User: The target is a nitroreductase from Actinomycetota: MADAHTFLYRKTGGRIGARVPGGRGRMLLLDHVGAKSGTLRTSPLLYVPDGDNLVLVASKGGFPKNPAWFHNLKANPETYVQVDDERRRVHTRLATATERPRLWDLAVTVWPGYEDYRRRTDREIPLVVLEPA
The starting design is a 92-residue minibinder: ERLTLSVYRERIDGILFVVIDVPGTLEEFRRIVRKVLRRVRRRADPDSVLEVYYSQIEDFLYFTVMGRDKDGKEFVVSISLAQNEDFTPEEQ

A model of the two together, with the target as the first chain:
Amino acid sequence: MADAHTFLYRKTGGRIGARVPGGRGRMLLLDHVGAKSGTLRTSPLLYVPDGDNLVLVASKGGFPKNPAWFHNLKANPETYVQVDDERRRVHTRLATATERPRLWDLAVTVWPGYEDYRRRTDREIPLVVLEPA
Amino acid sequence: ERLTLSVYRERIDGILFVVIDVPGTLEEFRRIVRKVLRRVRRRADPDSVLEVYYSQIEDFLYFTVMGRDKDGKEFVVSISLAQNEDFTPEEQ
């Protein structure tokens, strides 16, 4: 059973489930395959637009460990996302050190809470770039 | 500028979707959830089963209740809050 958020997002083409409370950002649905289990999972995640690319922040609410989807994407970087009513194939990669400062600033404009998350953890929060495939 | 409660309604494939964005605190979110549950219980078909879900995505908390009203029509109510603390559901 998909969780209620994913169900609502899929059923409505994102009309419900893509909006973030407070109106600042939007969510996508990320397909990712469990690195060990091989199980396909779908996770709703806030994304940061950057031209033709989308950026995900592996913050897990400031928790000190990276989220499972980050590890799954490292193992299997080709996947699909749903953005509103559109399914897209993407190639995922870690942001380079050169682009990271710019992408972090963009992420904070989408959700200022990312600065609070950064303060809670000693780990550098990964930024994952989703490129059109 | 002060944020206000946002409510969106849309019927899709015969299902009524109601989305409530709570602009305030976790305590206000809990109050709205309780108010919605009371209203839903009065309007729901007493023979139907209400499905209740909680989730947290980043700092965004979601409470969803789904069911069927007394006219047999399906509904989904989703209540959300942007906040940075872990959510522990109250007893329902």
Where do they meet?

Model: The binder's sheet lies against the target's N-terminal helix and a nonpolar patch formed by V20, P21, M27 and W111, while binder loops reach toward target Y117 and R120. All structures and binding effects here are computed, so however plausible, none is a measurement.

User: What does I15→Q + N84→Q do to the binder?

Model: Predicted affinity is essentially unchanged, so the starting design remains the incumbent, our best so far. On strand 2, Q15 gains a hydrogen bond to target K11, but loop position 84 loses its backbone bond to target R120. The two effects may cancel.

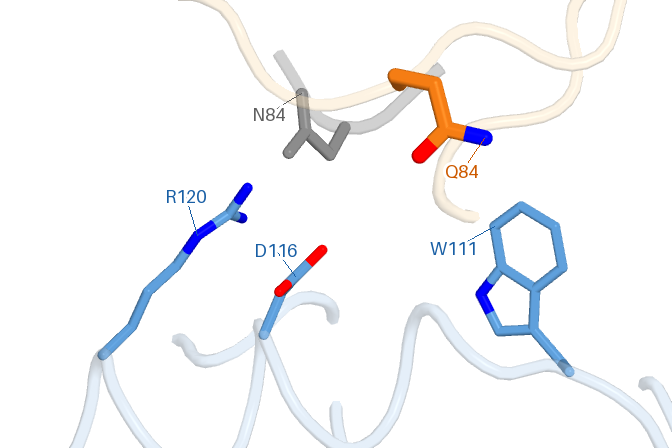
N84→Q near target W111, D116 and R120, with the old side chain gray, the new one orange and target residues blue. Throughout, dashed lines are the polar contacts of just the one model drawn; a bond that most other predictions lack is treated as absent in the text.

User: And Y8→R + L81→F?

Model: This candidate is expected to be a stronger binder and becomes the incumbent. The contacts do not explain why: R8 on strand 1 brings a positive charge near target R19, and F81 on strand 5 only grazes target P21, as leucine does.

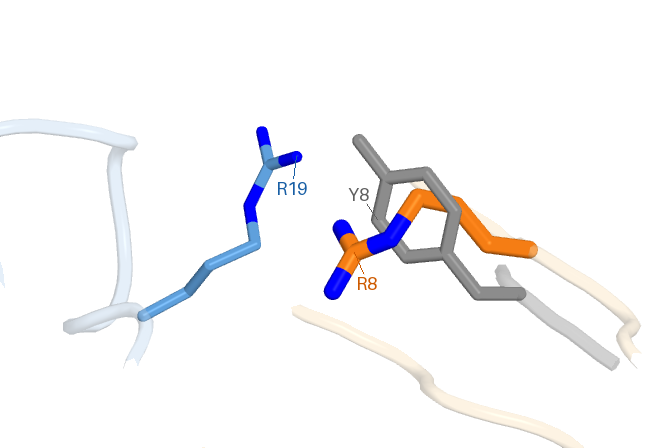
Y8→R beside target R19.

User: What about D59→S + F60→Y?

Model: Predicted affinity decreases sharply, and no reliable pose emerges. In the incumbent, loop residue D59 hydrogen-bonds to target Y117, and F60 on strand 4 nestles into the nonpolar patch. Serine may fall short, or tyrosine's hydroxyl may be costly to bury.

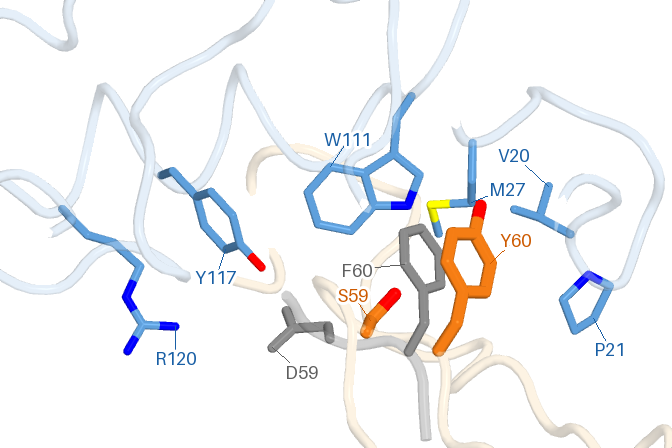
D59→S + F60→Y among target V20, P21, M27, W111 and Y117.

User: How does D86→E + F87→I fare?

Model: Expected binding stays level, and neither loop swap is kept. I87 picks up a contact with target D116, apparently of little value, while position 86 still has no lasting partner.

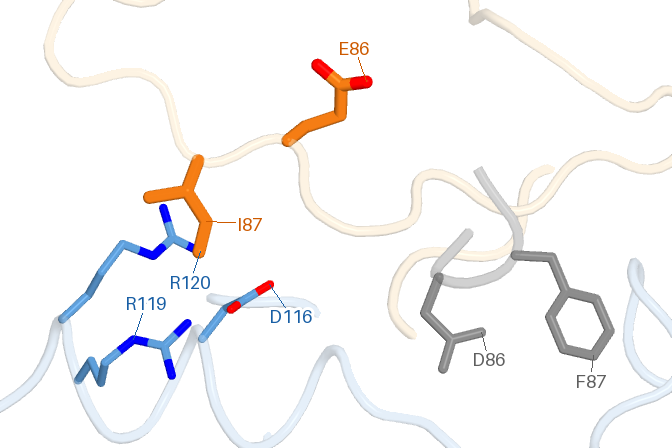
D86→E + F87→I near target D116, R119 and R120, with the old binder overlaid on the new pose.

User: And R8→Q + D86→Q?

Model: Predicted affinity hardly moves, so the incumbent stays. Q8 removes the like charge beside target R19, Q86 remains unengaged, and binder I12 loses touch with target T12. Arginine therefore seems dispensable at position 8.

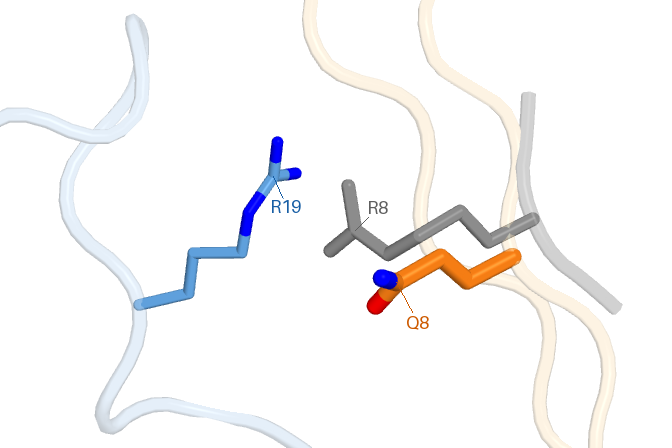
R8→Q beside target R19.

User: What happens with Y62→N + A82→M?

Model: A much weaker binder is expected, with no dependable placement. Y62 on strand 4 rests against target H5 and M27, and A82 on strand 5 against target P21. Asparagine probably cannot replace the ring's packing, and methionine may crowd alanine's spot.

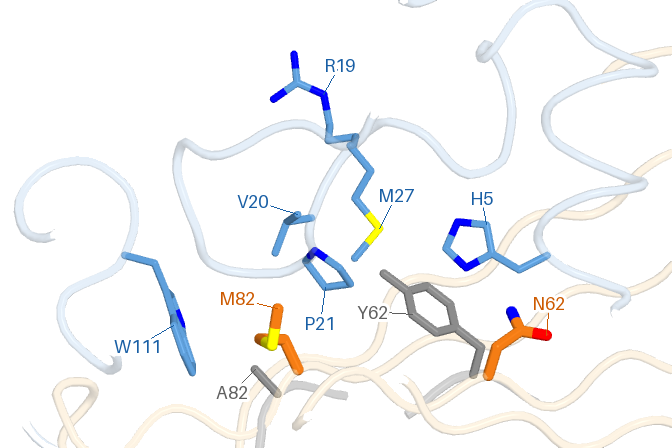
Y62→N + A82→M among target H5, P21, M27 and W111.

User: And F60→D + N84→D?

Model: Predicted affinity decreases steeply, and the pose is uncertain. A carboxylate is a poor substitute for F60 on the nonpolar patch, which is the likely cause, although binder N84's contact with target W111 may also matter.

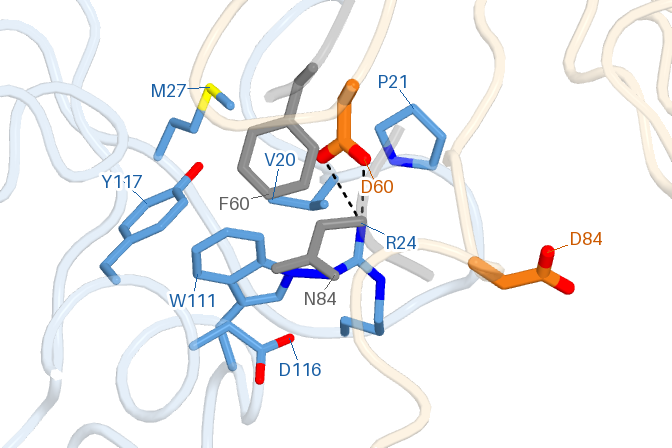
F60→D + N84→D near target V20, P21, M27 and W111.

User: What about D21→Q + S55→G?

Model: The candidate is expected to be a weaker binder and cannot be placed reliably. D21 on strand 2 and S55 on strand 3 only brush target P21 and H5, respectively, so contacts explain little. Glycine might loosen the strand.

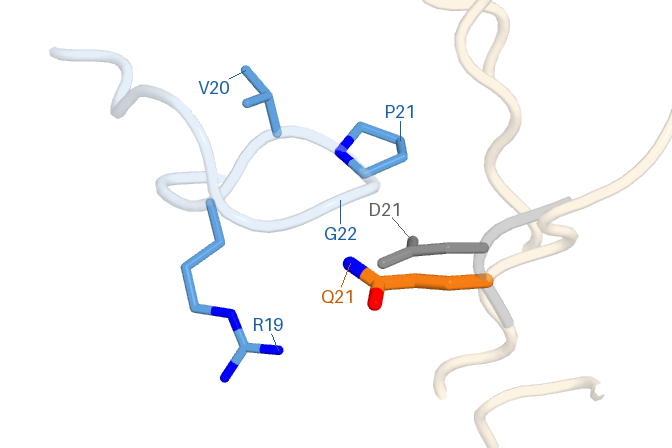
D21→Q beside target R19, V20, P21 and G22.

User: And Y62→F + E85→R?

Model: Predicted affinity holds steady, and neither swap is kept. F62 retains target H5 and M27 and adds P21, suggesting the hydroxyl is unnecessary. Loop position 85 stays marginal, trading faint contact with target R24 for D116.

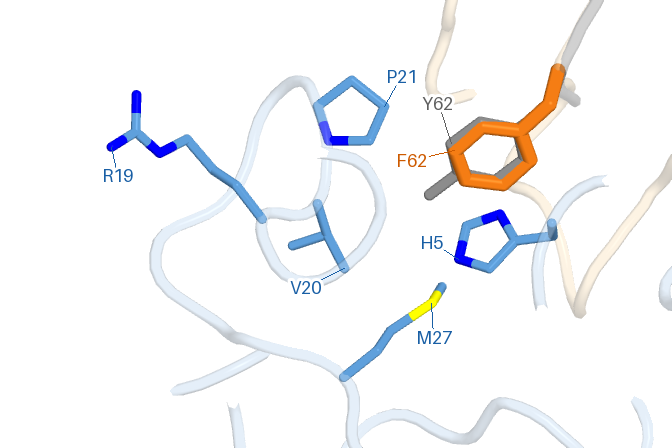
Y62→F among target H5, P21 and M27.

User: How about F60→Y + S80→L?

Model: There is a large decrease in predicted affinity, with no trustworthy pose. Both candidates with Y60 fare badly, hinting that the patch rejects a hydroxyl, though neither isolates it. Leucine could also be too bulky where S80, on strand 5, meets target P21.

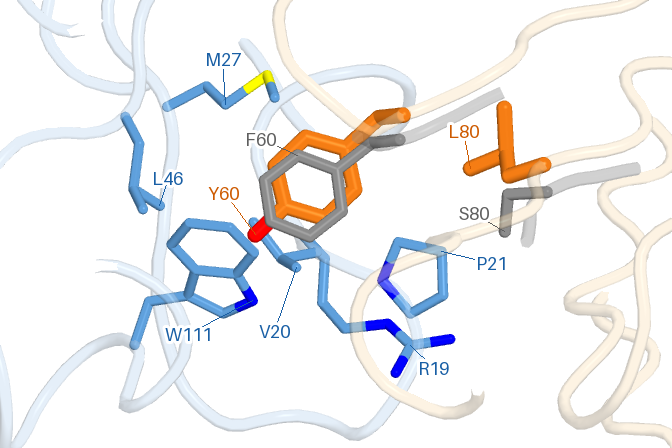
F60→Y + S80→L among target V20, P21, M27 and W111.

User: And E58→Q + F87→E?

Model: Predicted affinity increases, and both swaps carry forward. Loop residue E58 hydrogen-bonds to target S59 and the G61 backbone, whereas Q58 lies against target L45 and bonds to the L46 backbone. An amide can donate as well as accept hydrogen bonds, which may suit that strand. Position 87 stays unengaged, making Q58 the likelier contributor.

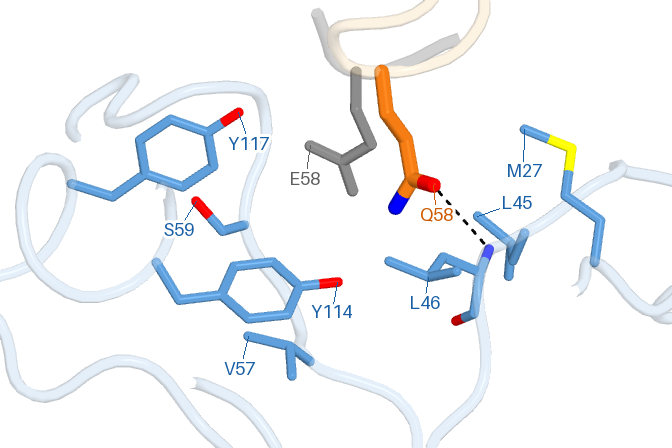
E58→Q near target L45, L46 and S59.

User: What does D59→Q + S80→D + D86→E do?

Model: It is expected to give a far weaker binder. The pose shifts: Q59 keeps the incumbent's hydrogen bond to target Y117 but loses the one to W111, and E86 lacks the salt bridge that D86 now makes with target R120. D80 sets a charge against nonpolar target P21. Any of these could contribute.

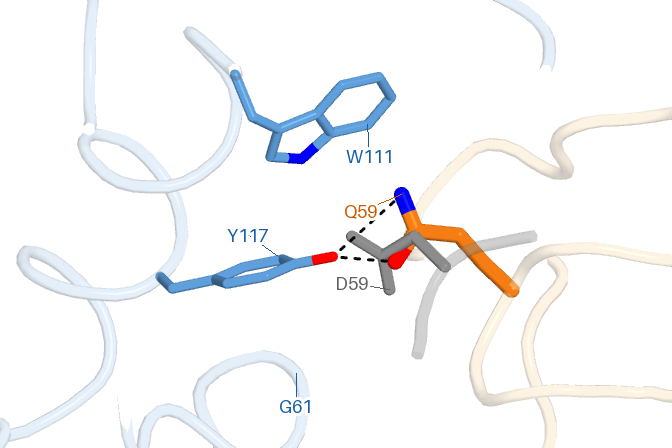
D59→Q near target G61, W111 and Y117.

User: And I57→F + S80→M?

Model: Predicted affinity decreases greatly, leaving the placement unresolved. I57 on strand 3 fits against target H5, M27 and P44, and S80 against target P21. Both replacements are larger and may overfill these spaces.

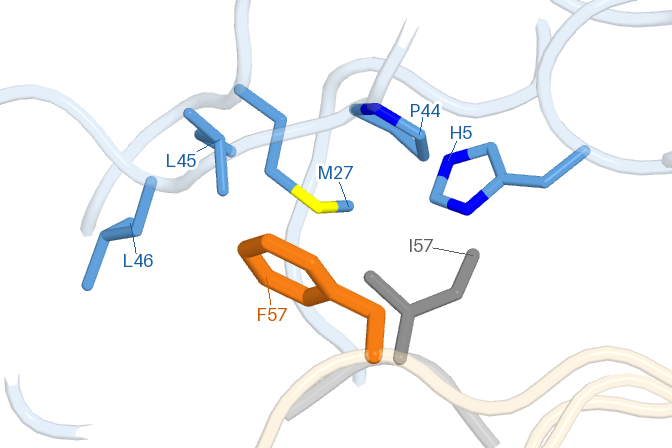
I57→F among target H5, M27 and P44.

User: What about F17→L + I57→A + F60→I?

Model: This is expected to be a much weaker binder, with no settled pose. F17 on strand 2 covers target T12 and I16, while I57 and F60 both meet target M27. Shrinking all three probably leaves gaps, even though they remain nonpolar.

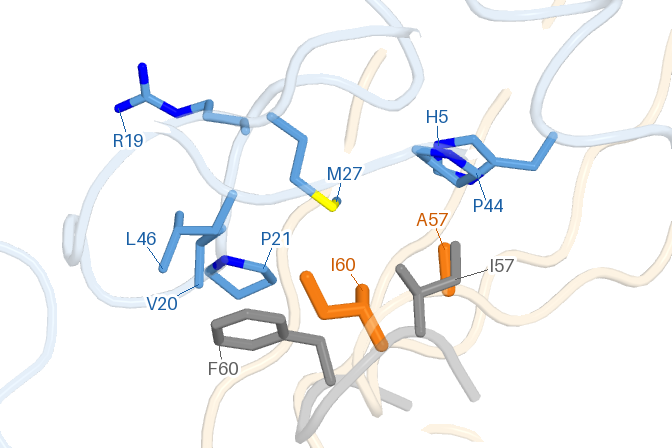
I57→A + F60→I among target H5, V20, P21, M27 and P44.

User: And Y53→F + S55→E + Y62→F?

Model: Predicted affinity increases greatly, making this the incumbent. On strand 3, F53 keeps target A4 and adds M1. Where serine only skims the target, E55 hydrogen-bonds to the backbone of target A4 and H5. Its carboxylate plausibly caps the exposed amides at the helix start, outweighing repulsion from target D3. F62 preserves the contacts with target H5 and M27. No swap is isolated, so the credit is shared.

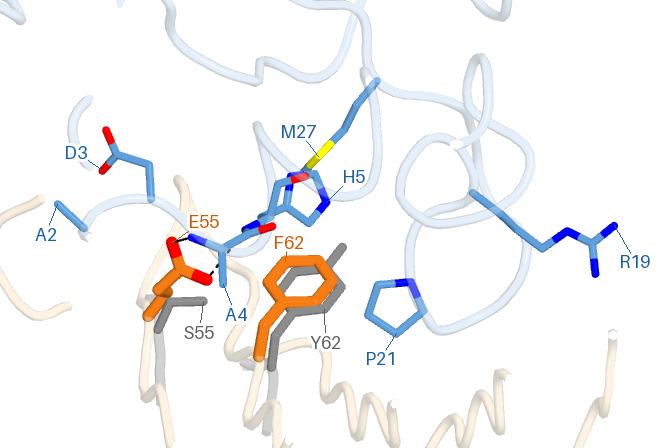
S55→E + Y62→F near target D3, A4, H5 and M27.

User: How does E55→L + E85→L fare?

Model: A far weaker binder is expected, and its pose is unreliable. Leucine's side chain cannot make E55's hydrogen bonds to the target helix. E85 only brushes target D116 and R120, so position 55 is the likelier cause.

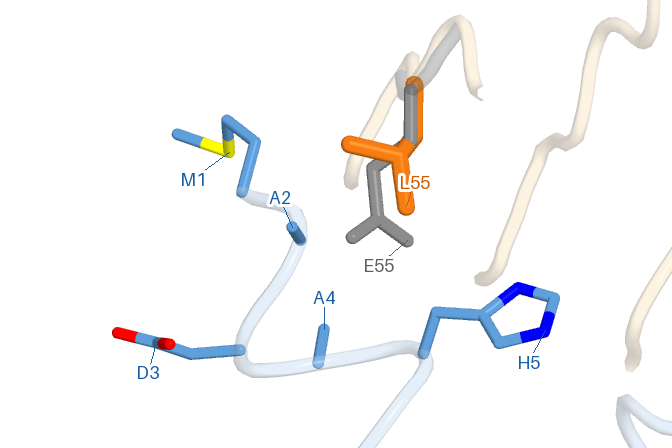
E55→L beside target D3, A4 and H5.

User: And E55→L + F62→M + S80→M?

Model: Predicted affinity decreases heavily, with no clear placement. The swaps remove the apparent helix cap, replace the ring against target H5 and M27, and add bulk beside target P21. Their effects cannot be separated.

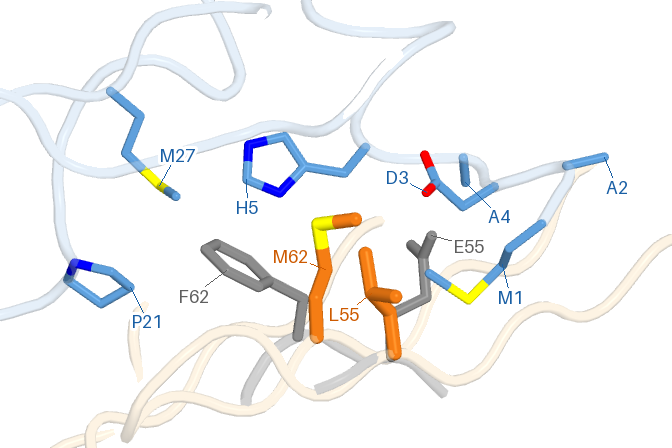
E55→L + F62→M near target A4, H5, P21 and M27.

User: What about I12→Q + F62→N + T64→M?

Model: The candidate is expected to be a much weaker binder, lacking a credible pose. I12 on strand 1 leans on target T12 and R15, while T64 on strand 4 lightly meets target A4 and L8. Polar replacements at 12 and 62 probably sacrifice packing, and every candidate without a ring at 62 fares poorly.

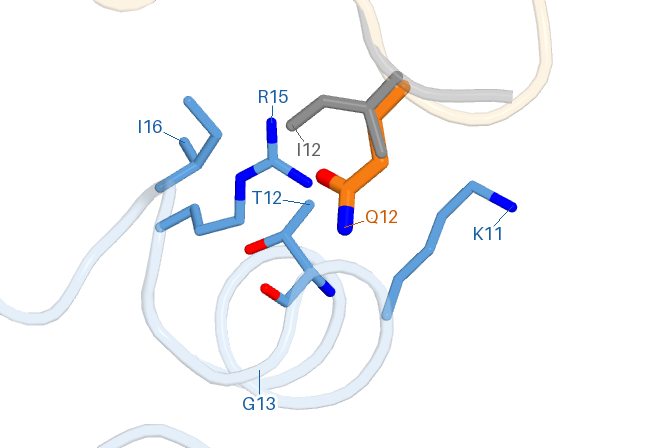
I12→Q near target T12, R15 and I16, with the candidate overlaid on the earlier design's pose.

User: And F17→Y + D86→G + E91→L?

Model: Predicted affinity increases, and all three swaps are kept. Y17 still covers target T12 and I16, G86 edges toward target P112, G113 and D116, and loop position 91 loses a faint contact with target K60. Nearby, binder N84 gains hydrogen bonds to target W111 and Y117, and binder E85 settles against that tryptophan. Glycine's flexibility may let the loop fit more closely, though its role is not isolated.

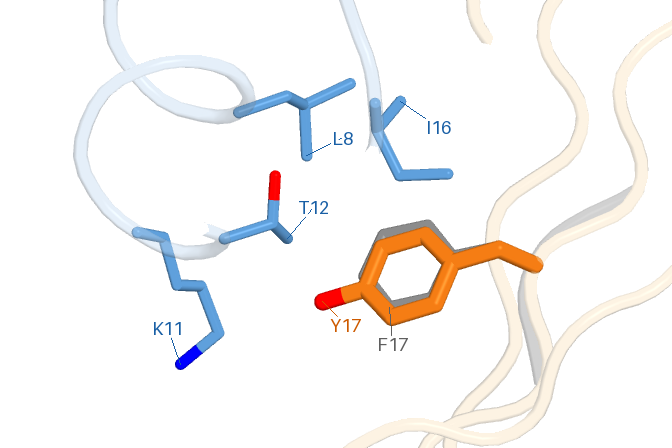
F17→Y among target L8, K11, T12 and I16.

User: Which design is best overall?

Model: This incumbent, expected to be a far stronger binder than the start: ERLTLSVRRERIDGILYVVIDVPGTLEEFRRIVRKVLRRVRRRADPDSVLEVFYEQIQDFLFFTVMGRDKDGKEFVVSISFAQNEGETPELQ

It carries Y8→R + F17→Y + Y53→F + S55→E + E58→Q + Y62→F + L81→F + D86→G + F87→E + E91→L.

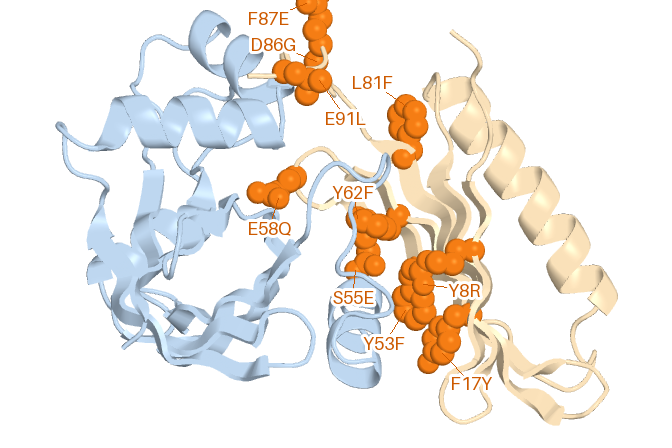
The whole complex, with the target pale blue, the binder pale orange and side chains that differ from the start as orange spheres.

User: What does this target want from a binder?

Model: The predictions favor a closely fitted nonpolar core: isoleucine at binder position 57, phenylalanine at 60 and an aromatic ring at 62, together covering target H5, V20, P21, M27, P44 and W111. Rings at binder positions 17 and 53 extend the packing along the target's N-terminal region.

Around that core, they favor hydrogen bonds from binder E55 to the target's helix start, Q58 to the target L46 backbone, and D59 and N84 to target W111 and Y117, perhaps helped by glycine at 86.

They disfavor polar groups at binder position 60, resizing 57, losing the ring at 62, leucine at 55, bulk or charge at 80, and possibly bulk at 82. Because the swaps come in groups, each preference remains an inference.